An antibody Fv against 7,8-dihydroneopterin aldolase

The starting design was an antibody Fv whose binding loops lay across helix, strand and loop segments of 7,8-dihydroneopterin aldolase. All structures and binding effects described here were computed, and none was measured.

Target sequence: MNDKIFLEGMRFYGYHGVLEAENEIGQIFLVDIYLTLDLKDAGESDSVFETVNYADVYEDVKEIMEGTPVNLLEHLAEHIAKRINSHYNRVMETRVRITKENPPIPGHYKGVGIEITRVNQS

Starting design: VH: EVQLQQSGAEIVRSGASVKLSCAASGFTTTNFQMHWVKQRPEQGLEWIGWIVIEIGFPAYAPKFQGKATMTADTSSNTAYLQLSRLTSEDTAVYFCNGLELITEDLLLRYWGQGTTLTVSS VL: DVLMTQTPLSLPVSLGDQASISCRSSQSFVSRNGNNFLEWYLQKPGQSPKLLIYKVSRRDSGVPDRFSGSGSGTDFTLKISRVEAEDLGVYYCFQIHRRQHTFGGGTKLEIK

Folding the sequences together gives this model.
């Protein structure tokens, strides 16, 4: 199964990170999400009850990203994947990518980040 | 490096609104905060708030909530400070200053020249 | 609300004197590493403020070594070991923390 719902390029302002400057003034976090589910029934029926509402997924992600600061991107991503897998039983797998585009880390790069994949075990 | 150019002096009637601007150039990060600071005649500096230009995300000091509205235009890298229901208490010089999250040092090094606002009765 | 209190409000000096300016915060915003993001600025008449000291005690580039900052928690001090004419003006402390940034009330350094 390779059908997906995706939310790409979501941007949130947060204070996550282990560095003092990150905690004190915050930064922009980029989040990309890919949900694996069967979209055939929704496509054939034109029924909203056969799919997942990406507006609801966006609000779940926003609540976590704009919530209490945490140390690691891995922790944020784990929380997001767990939230999505528990809220949406149609989702078979959640992939989460979180990027800091310009963290306060010396160097020349487009960004640093992590990506995880979590199978829904329901 | 970073340069901040503020709009010219304004004379505005009491009760009206005004929109001040600060154009930024030379910054290299999307995590650029534009801060606004008020200085009344013969008085100290007051922090109004900041806005992240890239996403238009503002934060306000409690005293300025409802009085000030900050916006940004990413295409021109310009931040705006709108002041509403003007009174004589709003007569002041308004500075913009910039903070880049490039290193762990949090420096408000880049200041605009200031914009004088005079509120007339 | 966080209040930053500077003392004295006015500090008359003779050139060559030592000067000391105090800044006290009503609330401490110590970072996870035990540091404060506390800055000192000098504003000369008709000019924008200029950064002198950041992170309590670090001089900005080009700032003479007669300026020194110290303190922690809620109590901070700026010292000038030998006041020169170019040092006259109004000094402000400024604390950085998330959405709660605050200037002190200012201290005017002036000739006796």
């Amino acid at each position: 199964m390779n059908d997906k719902i995706f939310l790409e390029g979501m941007r949130f302002y947060g204070y996550h990170g282990v560095l003092e400057a990150e905690n004190e003034i915050g930064q922009i976090f980029l989040v990309d999400i890919y949900l694996t589910l069967d979209l055939k029934d929704a496509g054939e029926s034109d029924s909203v009850f056969e799919t997942v509402n990406y507006a609801d997924v966006y609000e779940d992600v926003k609540e976590i990203m704009e919530g209490t600061p945490v140390n690691l991107l891995e922790h944020l991503a784990e929380h997001i994947a767990k939230r999505i897998n528990s809220h949406y039983n149609r989702v078979m797998e959640t992939r989460v990518r979180i990027t800091k585009e310009n963290p306060p880390i010396p160097g020349h790069y487009k960004g640093v980040g992590i990506e995880i994949t979590r199978v829904n075990q329901s | 490096e970073v340069q901040l150019q503020q709009s010219g002096a304004e004379i505005v009637r009491s009760g009206a609104s005004v929109k001040l601007s600060c154009a930024a150039s030379g910054f290299t990060t999307t995590n650029f905060q534009m801060h606004w600071v008020k200085q009344r005649p013969e008085q100290g500096l007051e922090w109004i708030g900041w806005i992240v230009i890239e996403i238009g995300f503002p934060a306000y000091a409690p005293k300025f909530q409802g009085k000030a509205t900050m916006t940004a235009d990413t295409s021109s890298n310009t931040a705006y400070l709108q002041l509403s229901r003007l009174t004589s208490e709003d007569t002041a010089v308004y500075f913009c200053n910039g903070l880049e999250l490039i290193t762990e040092d949090l420096l408000l090094r880049y200041w605009g020249q200031g914009t004088t606002l005079t509120v007339s009765s | 609300d966080v209040l930053m209190t500077q003392t004295p409000l006015s500090l008359p000096v003779s050139l060559g004197d030592q000067a000391s300016i105090s800044c006290r915060s009503s609330q401490s915003f110590v970072s996870r590493n035990g540091n404060n993001f506390l800055e000192w600025y000098l504003q000369k008449p008709g000019q924008s403020p200029k950064l002198l000291i950041y992170k309590v005690s670090r001089r900005d580039s080009g700032v003479p070594d007669r300026f020194s900052g110290s303190g922690s928690g809620t109590d901070f001090t700026l010292k000038i070991s030998r006041v020169e004419a170019e040092d006259l003006g109004v000094y402000y402390c400024f604390q950085i923390h998330r959405r709660q940034h605050t200037f002190g009330g200012g201290t005017k350094l002036e000739i006796k």

Numbering runs sequentially along each chain, without an antibody scheme. The heavy chain gathered Trp50, Val52, Ile55 and Phe57 around target Tyr13, hydrogen-bonded to target Asn102, and set three leucines against target Ile25. Light-chain Ser31, Asn35 and Lys55 made polar contacts with target Glu20. Heavy-chain Glu104 bonded to the backbone of target Glu20 and Ala21, bringing two negative charges close together. This design was the first reference.

Variant 1. Heavy-chain p.Glu104Asp / light-chain p.Arg32Lys ranked level with the reference, which was kept. The shorter acid retained its backbone bonds to target Glu20 and Ala21, and lysine, like arginine, bonded to target Gly17, Asn23 and Asn71. Conserving both charges and these bonds probably explained the tie.

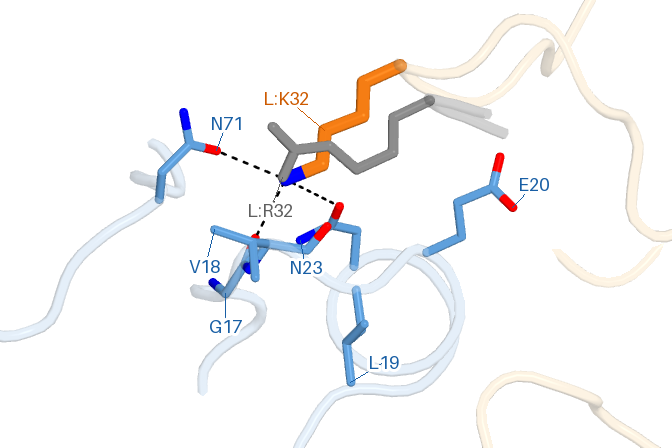
Light-chain p.Arg32Lys is shown with the old side chain in gray, the new in orange, and target residues including Gly17, Asn23 and Asn71 in blue. The close-ups each come from a single predicted structure, whose polar contacts are dashed; the text counts only contacts that most of the models share.

Variant 2. Heavy-chain p.Glu104Phe / light-chain p.Phe37Tyr ranked far worse. No reliable pose emerged, so the new contacts were unknown. Phenylalanine cannot accept hydrogen bonds from the target backbone as glutamate can, but the hydroxyl added near target Glu20 and Glu24 may also have mattered.

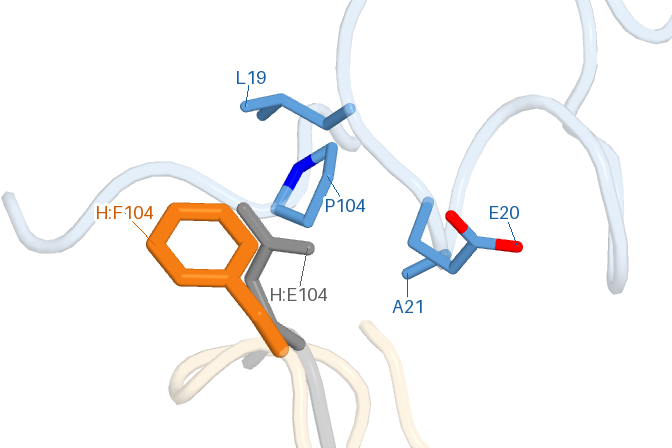
Heavy-chain p.Glu104Phe is shown with target Leu19, Glu20, Ala21 and Pro104.

Variant 3. Heavy-chain p.Gln33Val / light-chain p.His97Tyr came out behind in the prediction. The glutamine had bonded to target Tyr13 and the Ile25 backbone, and the histidine to target Glu24. Valine offers no polar side chain and tyrosine needs more room, although the uncertain pose left both explanations open.

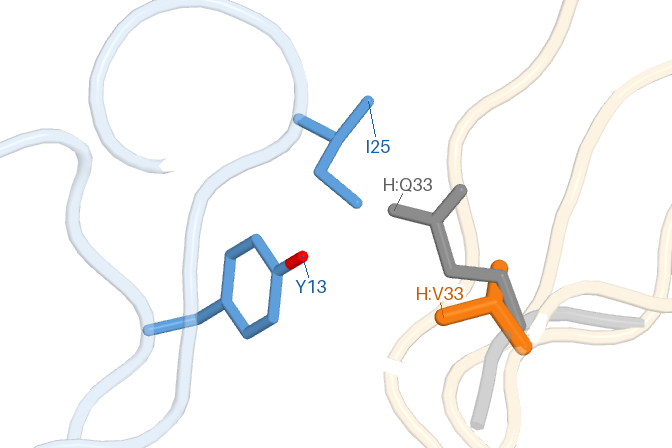
Heavy-chain p.Gln33Val is laid onto the reference pose beside target Tyr13 and Ile25.

Variant 4. Heavy-chain p.Glu104Tyr / light-chain p.Phe37Tyr was inferior by the score and could not be placed with confidence. A ring again replaced the acid beside the backbone of target Glu20 and Ala21. Since variant 2 shared the light-chain change, neither position could be blamed alone.

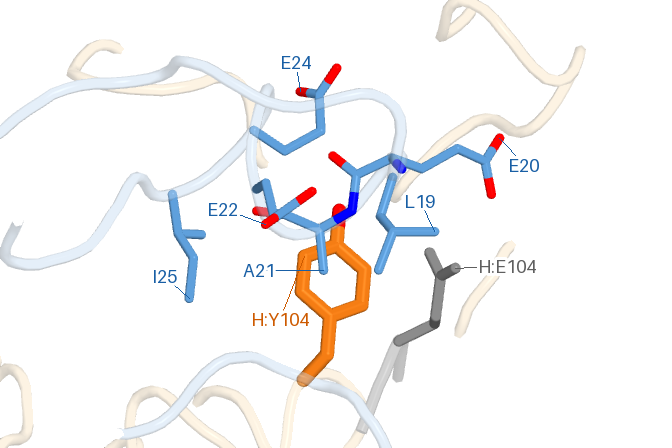
Heavy-chain p.Glu104Tyr is overlaid on the reference pose near target Leu19, Glu20 and Ala21.

Variant 5. Heavy-chain p.Ile55Leu / p.Glu104Met was predicted to be severely damaging, and no dependable geometry was obtained. Leucine may have fitted less well where isoleucine had touched target Arg11, Tyr13 and Ile28, while methionine would be a poor substitute in glutamate's hydrogen bonds.

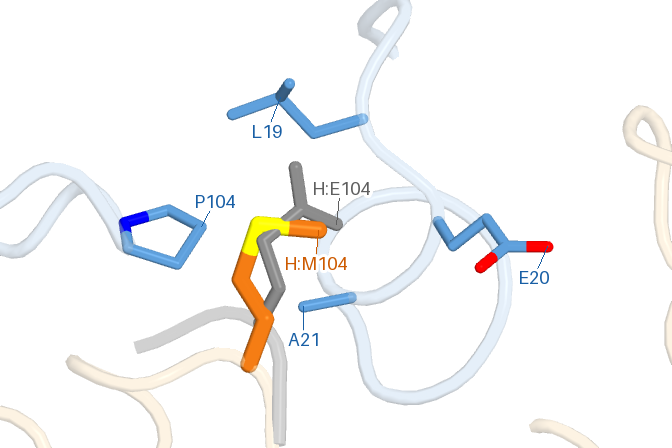
Heavy-chain p.Glu104Met appears beside target Leu19, Glu20, Ala21 and Pro104.

Variant 6. Heavy-chain p.Glu104Asp / light-chain p.Arg32Lys / light-chain p.His101Gln ranked worse, with an unresolved pose. Only the histidine change distinguished it from the neutral variant 1. That histidine had no stable contact with the target, so the contacts did not explain the loss.

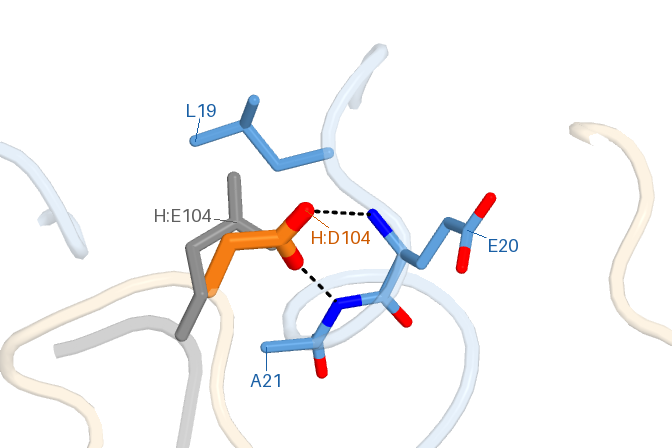
Heavy-chain p.Glu104Asp is drawn with target Leu19, Glu20 and Ala21.

Variant 7. Heavy-chain p.Leu101Tyr / light-chain p.Arg99Tyr was expected to hurt binding. The leucine had nestled among target Ala21, Ile25 and Pro104, whereas the arginine only grazed target Tyr15. Crowding at the leucine's site was plausible, but there was no trustworthy pose to confirm it.

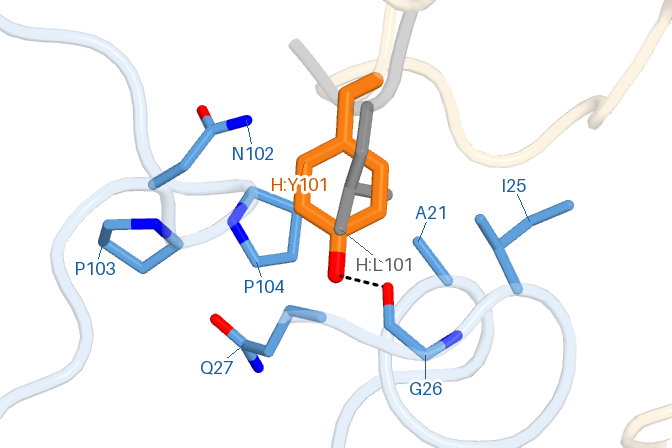
Heavy-chain p.Leu101Tyr is shown among target Ala21, Ile25 and Pro104.

Variant 8. Heavy-chain p.Leu101Val / heavy-chain p.Glu104Asp / light-chain p.Arg32Lys was predicted to be tolerated, without displacing the reference. Aspartate and lysine behaved much as in variant 1. Valine scarcely reached target Ala21, Ile25 and Pro104, and some heavy-chain contacts with target Gln27 and Asn102 lapsed. The leucine's full packing therefore appeared dispensable.

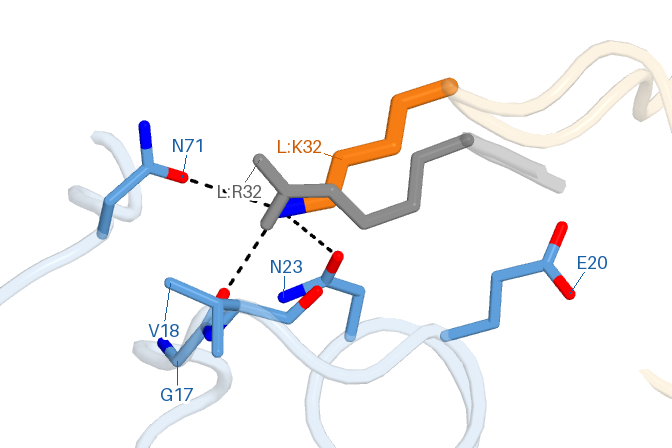
Light-chain p.Arg32Lys appears with target Gly17, Asn23 and Asn71.

Variant 9. Heavy-chain p.Glu104Asp / light-chain p.Asn33Tyr / light-chain p.Asp60Tyr ranked far better and became the reference. Light-chain Tyr33 still lay against target Glu20 and added a hydrogen bond to the target Val18 backbone. Heavy-chain Asp104 gained a backbone-to-backbone bond with target Pro104, and packing spread to target Pro106. Light-chain Tyr60 made no lasting contact. Because the aspartate had brought no gain earlier, Tyr33 seemed the likeliest contributor, though it was not tested alone.

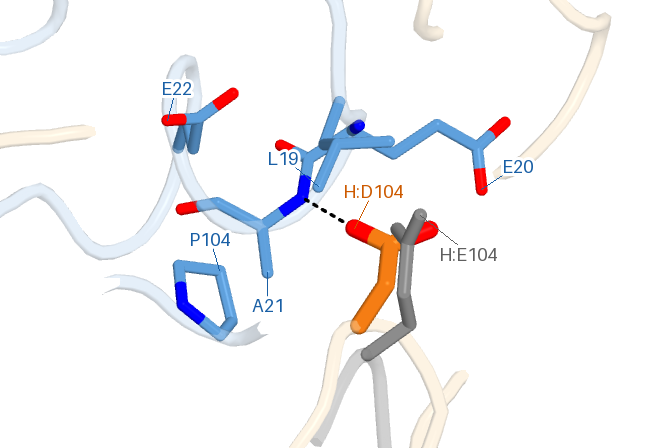
Heavy-chain p.Glu104Asp is shown near target Leu19, Glu20, Ala21 and Pro104.

Variant 10. Heavy-chain p.Thr29Asn / p.Asn31Ser came out ahead in the prediction, and both changes were carried forward. The new asparagine rested on target Asn102, as threonine had. Serine kept the contact with target Gln27 and the bond to the Ile28 backbone, but lacked the bond to Asn102. These contacts offered no clear reason for the gain.

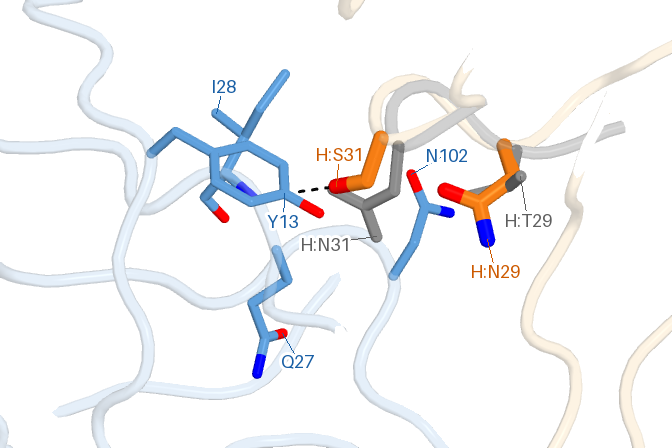
Heavy-chain p.Thr29Asn / p.Asn31Ser is drawn with target Tyr13, Gln27, Ile28 and Asn102.

Variant 11. Light-chain p.Phe29Met / p.Tyr33Phe was predicted to be damaging. Position 29 had no steady target contact in either form. The new phenylalanine touched target Val18 and Glu20 but, lacking a hydroxyl, lost the bond to the Val18 backbone. This supported a role for that bond, although methionine could also have disturbed the loop.

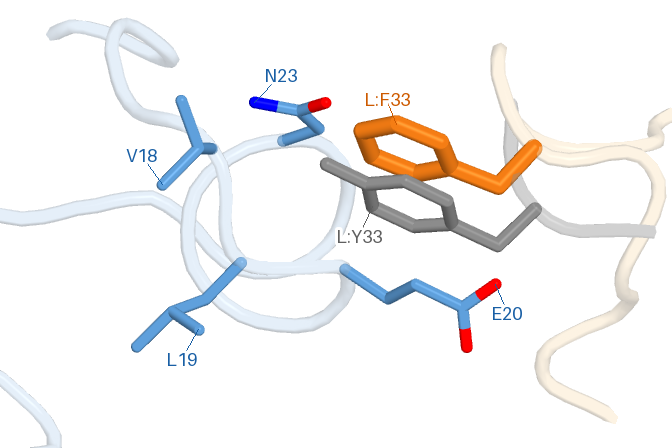
Light-chain p.Tyr33Phe appears beside target Val18, Leu19, Glu20 and Asn23.

Variant 12. Heavy-chain p.Phe57Tyr / light-chain p.Gly34Tyr / light-chain p.Arg99Tyr ranked worse. The heavy-chain ring left target Tyr13. Light-chain Tyr34 leaned on target Glu20, while light-chain Ser31 and Asn35 lost their hydrogen bonds to it, and position 99 stayed peripheral. The added packing apparently did not repay these losses.

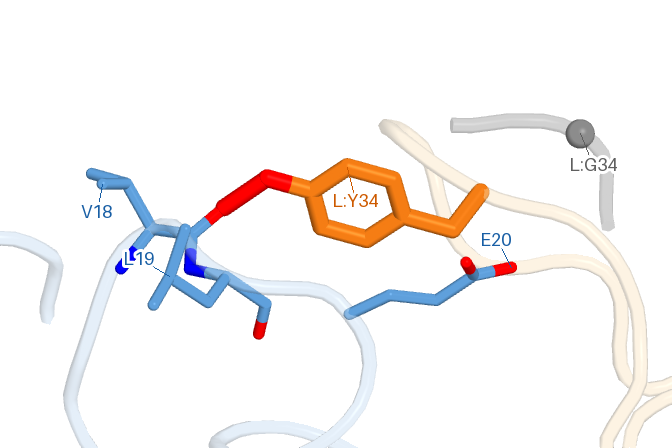
Light-chain p.Gly34Tyr is shown with target Val18, Leu19 and Glu20.

Variant 13. Heavy-chain p.Asp104Asn / light-chain p.Arg99Lys was superior by the score and became the reference. Asparagine preserved the bonds to the backbone of target Glu20, Ala21 and Pro104 without carrying a negative charge. Reduced repulsion from Glu20 was a reasonable inference, although heavy-chain Asp105 now approached that acid. The lysine, like the arginine, only brushed target Tyr15, and its share could not be separated.

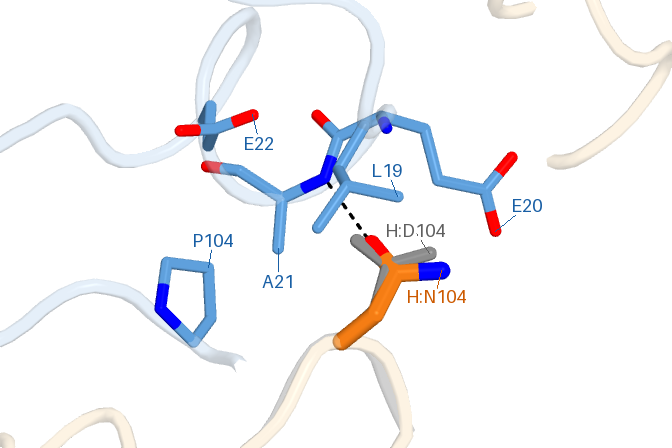
Heavy-chain p.Asp104Asn is drawn beside target Leu19, Glu20, Ala21 and Pro104.

Variant 14. Heavy-chain p.Glu54Gln / light-chain p.Arg32Tyr / light-chain p.His97Asn came out far behind in the prediction. Tyrosine lost the arginine's bonds to target Asn23 and Asn71, asparagine lost the histidine's bond to target Glu24, and glutamine made only slight contact with target Ile28. Removing several polar links together probably drove the decline.

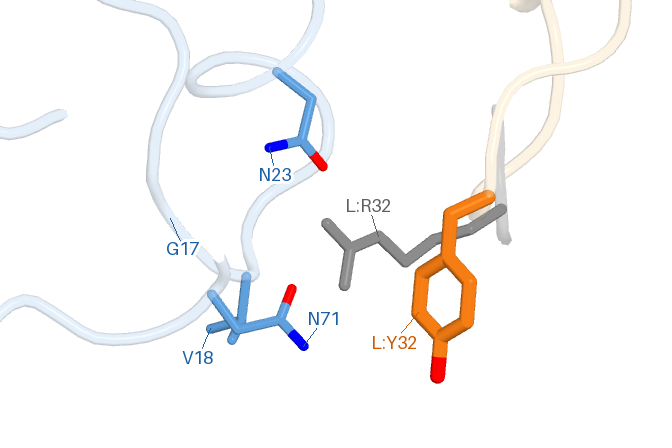
Light-chain p.Arg32Tyr appears with target Gly17, Val18, Asn23 and Asn71.

Variant 15. Heavy-chain p.Thr30Ile / p.Leu99Ser ranked about the same and was not adopted. Isoleucine kept the backbone bond to target Asn102 and traded the side-chain bond for packing against target Ile28 and Glu101. The replaced leucine had by then only skimmed target Ile25, which heavy-chain Leu107 now contacted, perhaps in compensation.

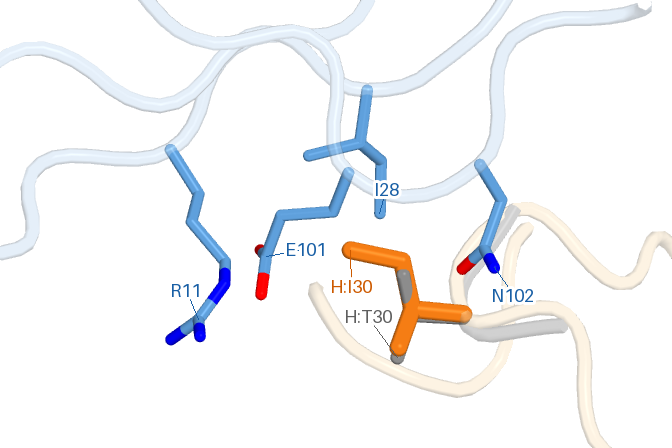
Heavy-chain p.Thr30Ile is shown near target Arg11, Ile28, Glu101 and Asn102.

Variant 16. Light-chain p.Ser31Arg / p.Ile96Met was expected neither to help nor to hurt, and the reference stood. Despite its charge, arginine formed no salt bridge with target Glu20. The bonds to that acid from light-chain positions 31 and 35 disappeared, possibly offset by a new one from light-chain Asn36 and by methionine settling on target Ile25.

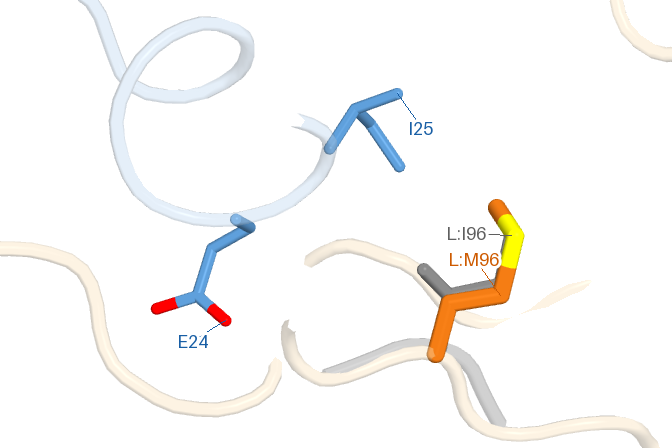
Light-chain p.Ile96Met is drawn with target Glu24 and Ile25.

Variant 17. Heavy-chain p.Ser31Tyr / p.Thr103Phe ranked far worse. Tyrosine reached target Tyr13 and Asn102 but gave up serine's Gln27 contact and Ile28 backbone bond, and heavy-chain Thr30 lost its side-chain bond to target Asn102. Phenylalanine touched target Ile105 as well as Pro106. The extra bulk seemed to disrupt more useful interactions than it created.

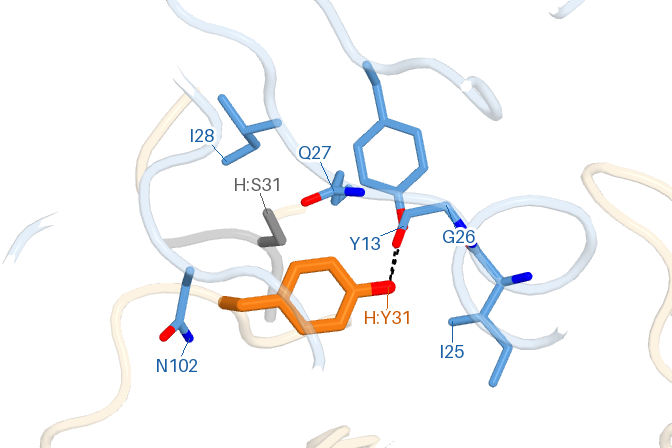
Heavy-chain p.Ser31Tyr appears among target Tyr13, Gln27, Ile28 and Asn102.

The best design overall was variant 13, which ranked far better than the start and had a confidently predicted interface. It carried heavy-chain p.Thr29Asn / p.Asn31Ser / p.Glu104Asn and light-chain p.Asn33Tyr / p.Asp60Tyr / p.Arg99Lys.

Final design: VH: EVQLQQSGAEIVRSGASVKLSCAASGFTNTSFQMHWVKQRPEQGLEWIGWIVIEIGFPAYAPKFQGKATMTADTSSNTAYLQLSRLTSEDTAVYFCNGLELITNDLLLRYWGQGTTLTVSS VL: DVLMTQTPLSLPVSLGDQASISCRSSQSFVSRYGNNFLEWYLQKPGQSPKLLIYKVSRRYSGVPDRFSGSGSGTDFTLKISRVEAEDLGVYYCFQIHRKQHTFGGGTKLEIK

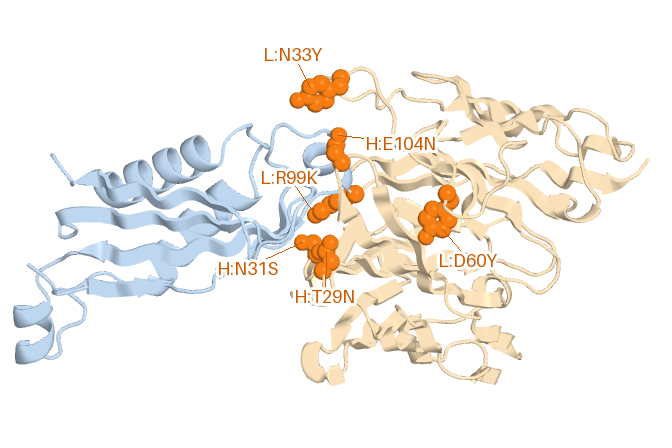
The whole final complex is shown with the target in pale blue, the binder in pale orange, and side chains that differ from the start as orange spheres.

Against this target, the predictions favored well-placed hydrogen bonds along the stretch from Val18 to Glu24. The preferred partners for its backbone were a compact, neutral amide at heavy-chain 104 and a tyrosine at light-chain 33. Light-chain Ser31, Asn35 and Lys55 supplied donors and positive charge for target Glu20, and light-chain His97 and Arg98 engaged target Glu24. A long basic side chain at light-chain 32, either arginine or lysine, suited target Asn23 and Asn71.

Around target Tyr13 and Ile28, the predictions favored a small polar residue at heavy-chain 31, alongside that chain's Gln33 and its hydrophobic Trp50, Val52, Ile55 and Phe57. Heavy-chain 30 tolerated isoleucine, and heavy-chain 101 accepted leucine or valine. They disfavored variants with aromatic rings at heavy-chain 31, 101, 103 or 104, methionine at heavy-chain 104, or tyrosine at light-chain 32, 34 or 37. Each of those changes came with others, so the individual cautions remain inferences.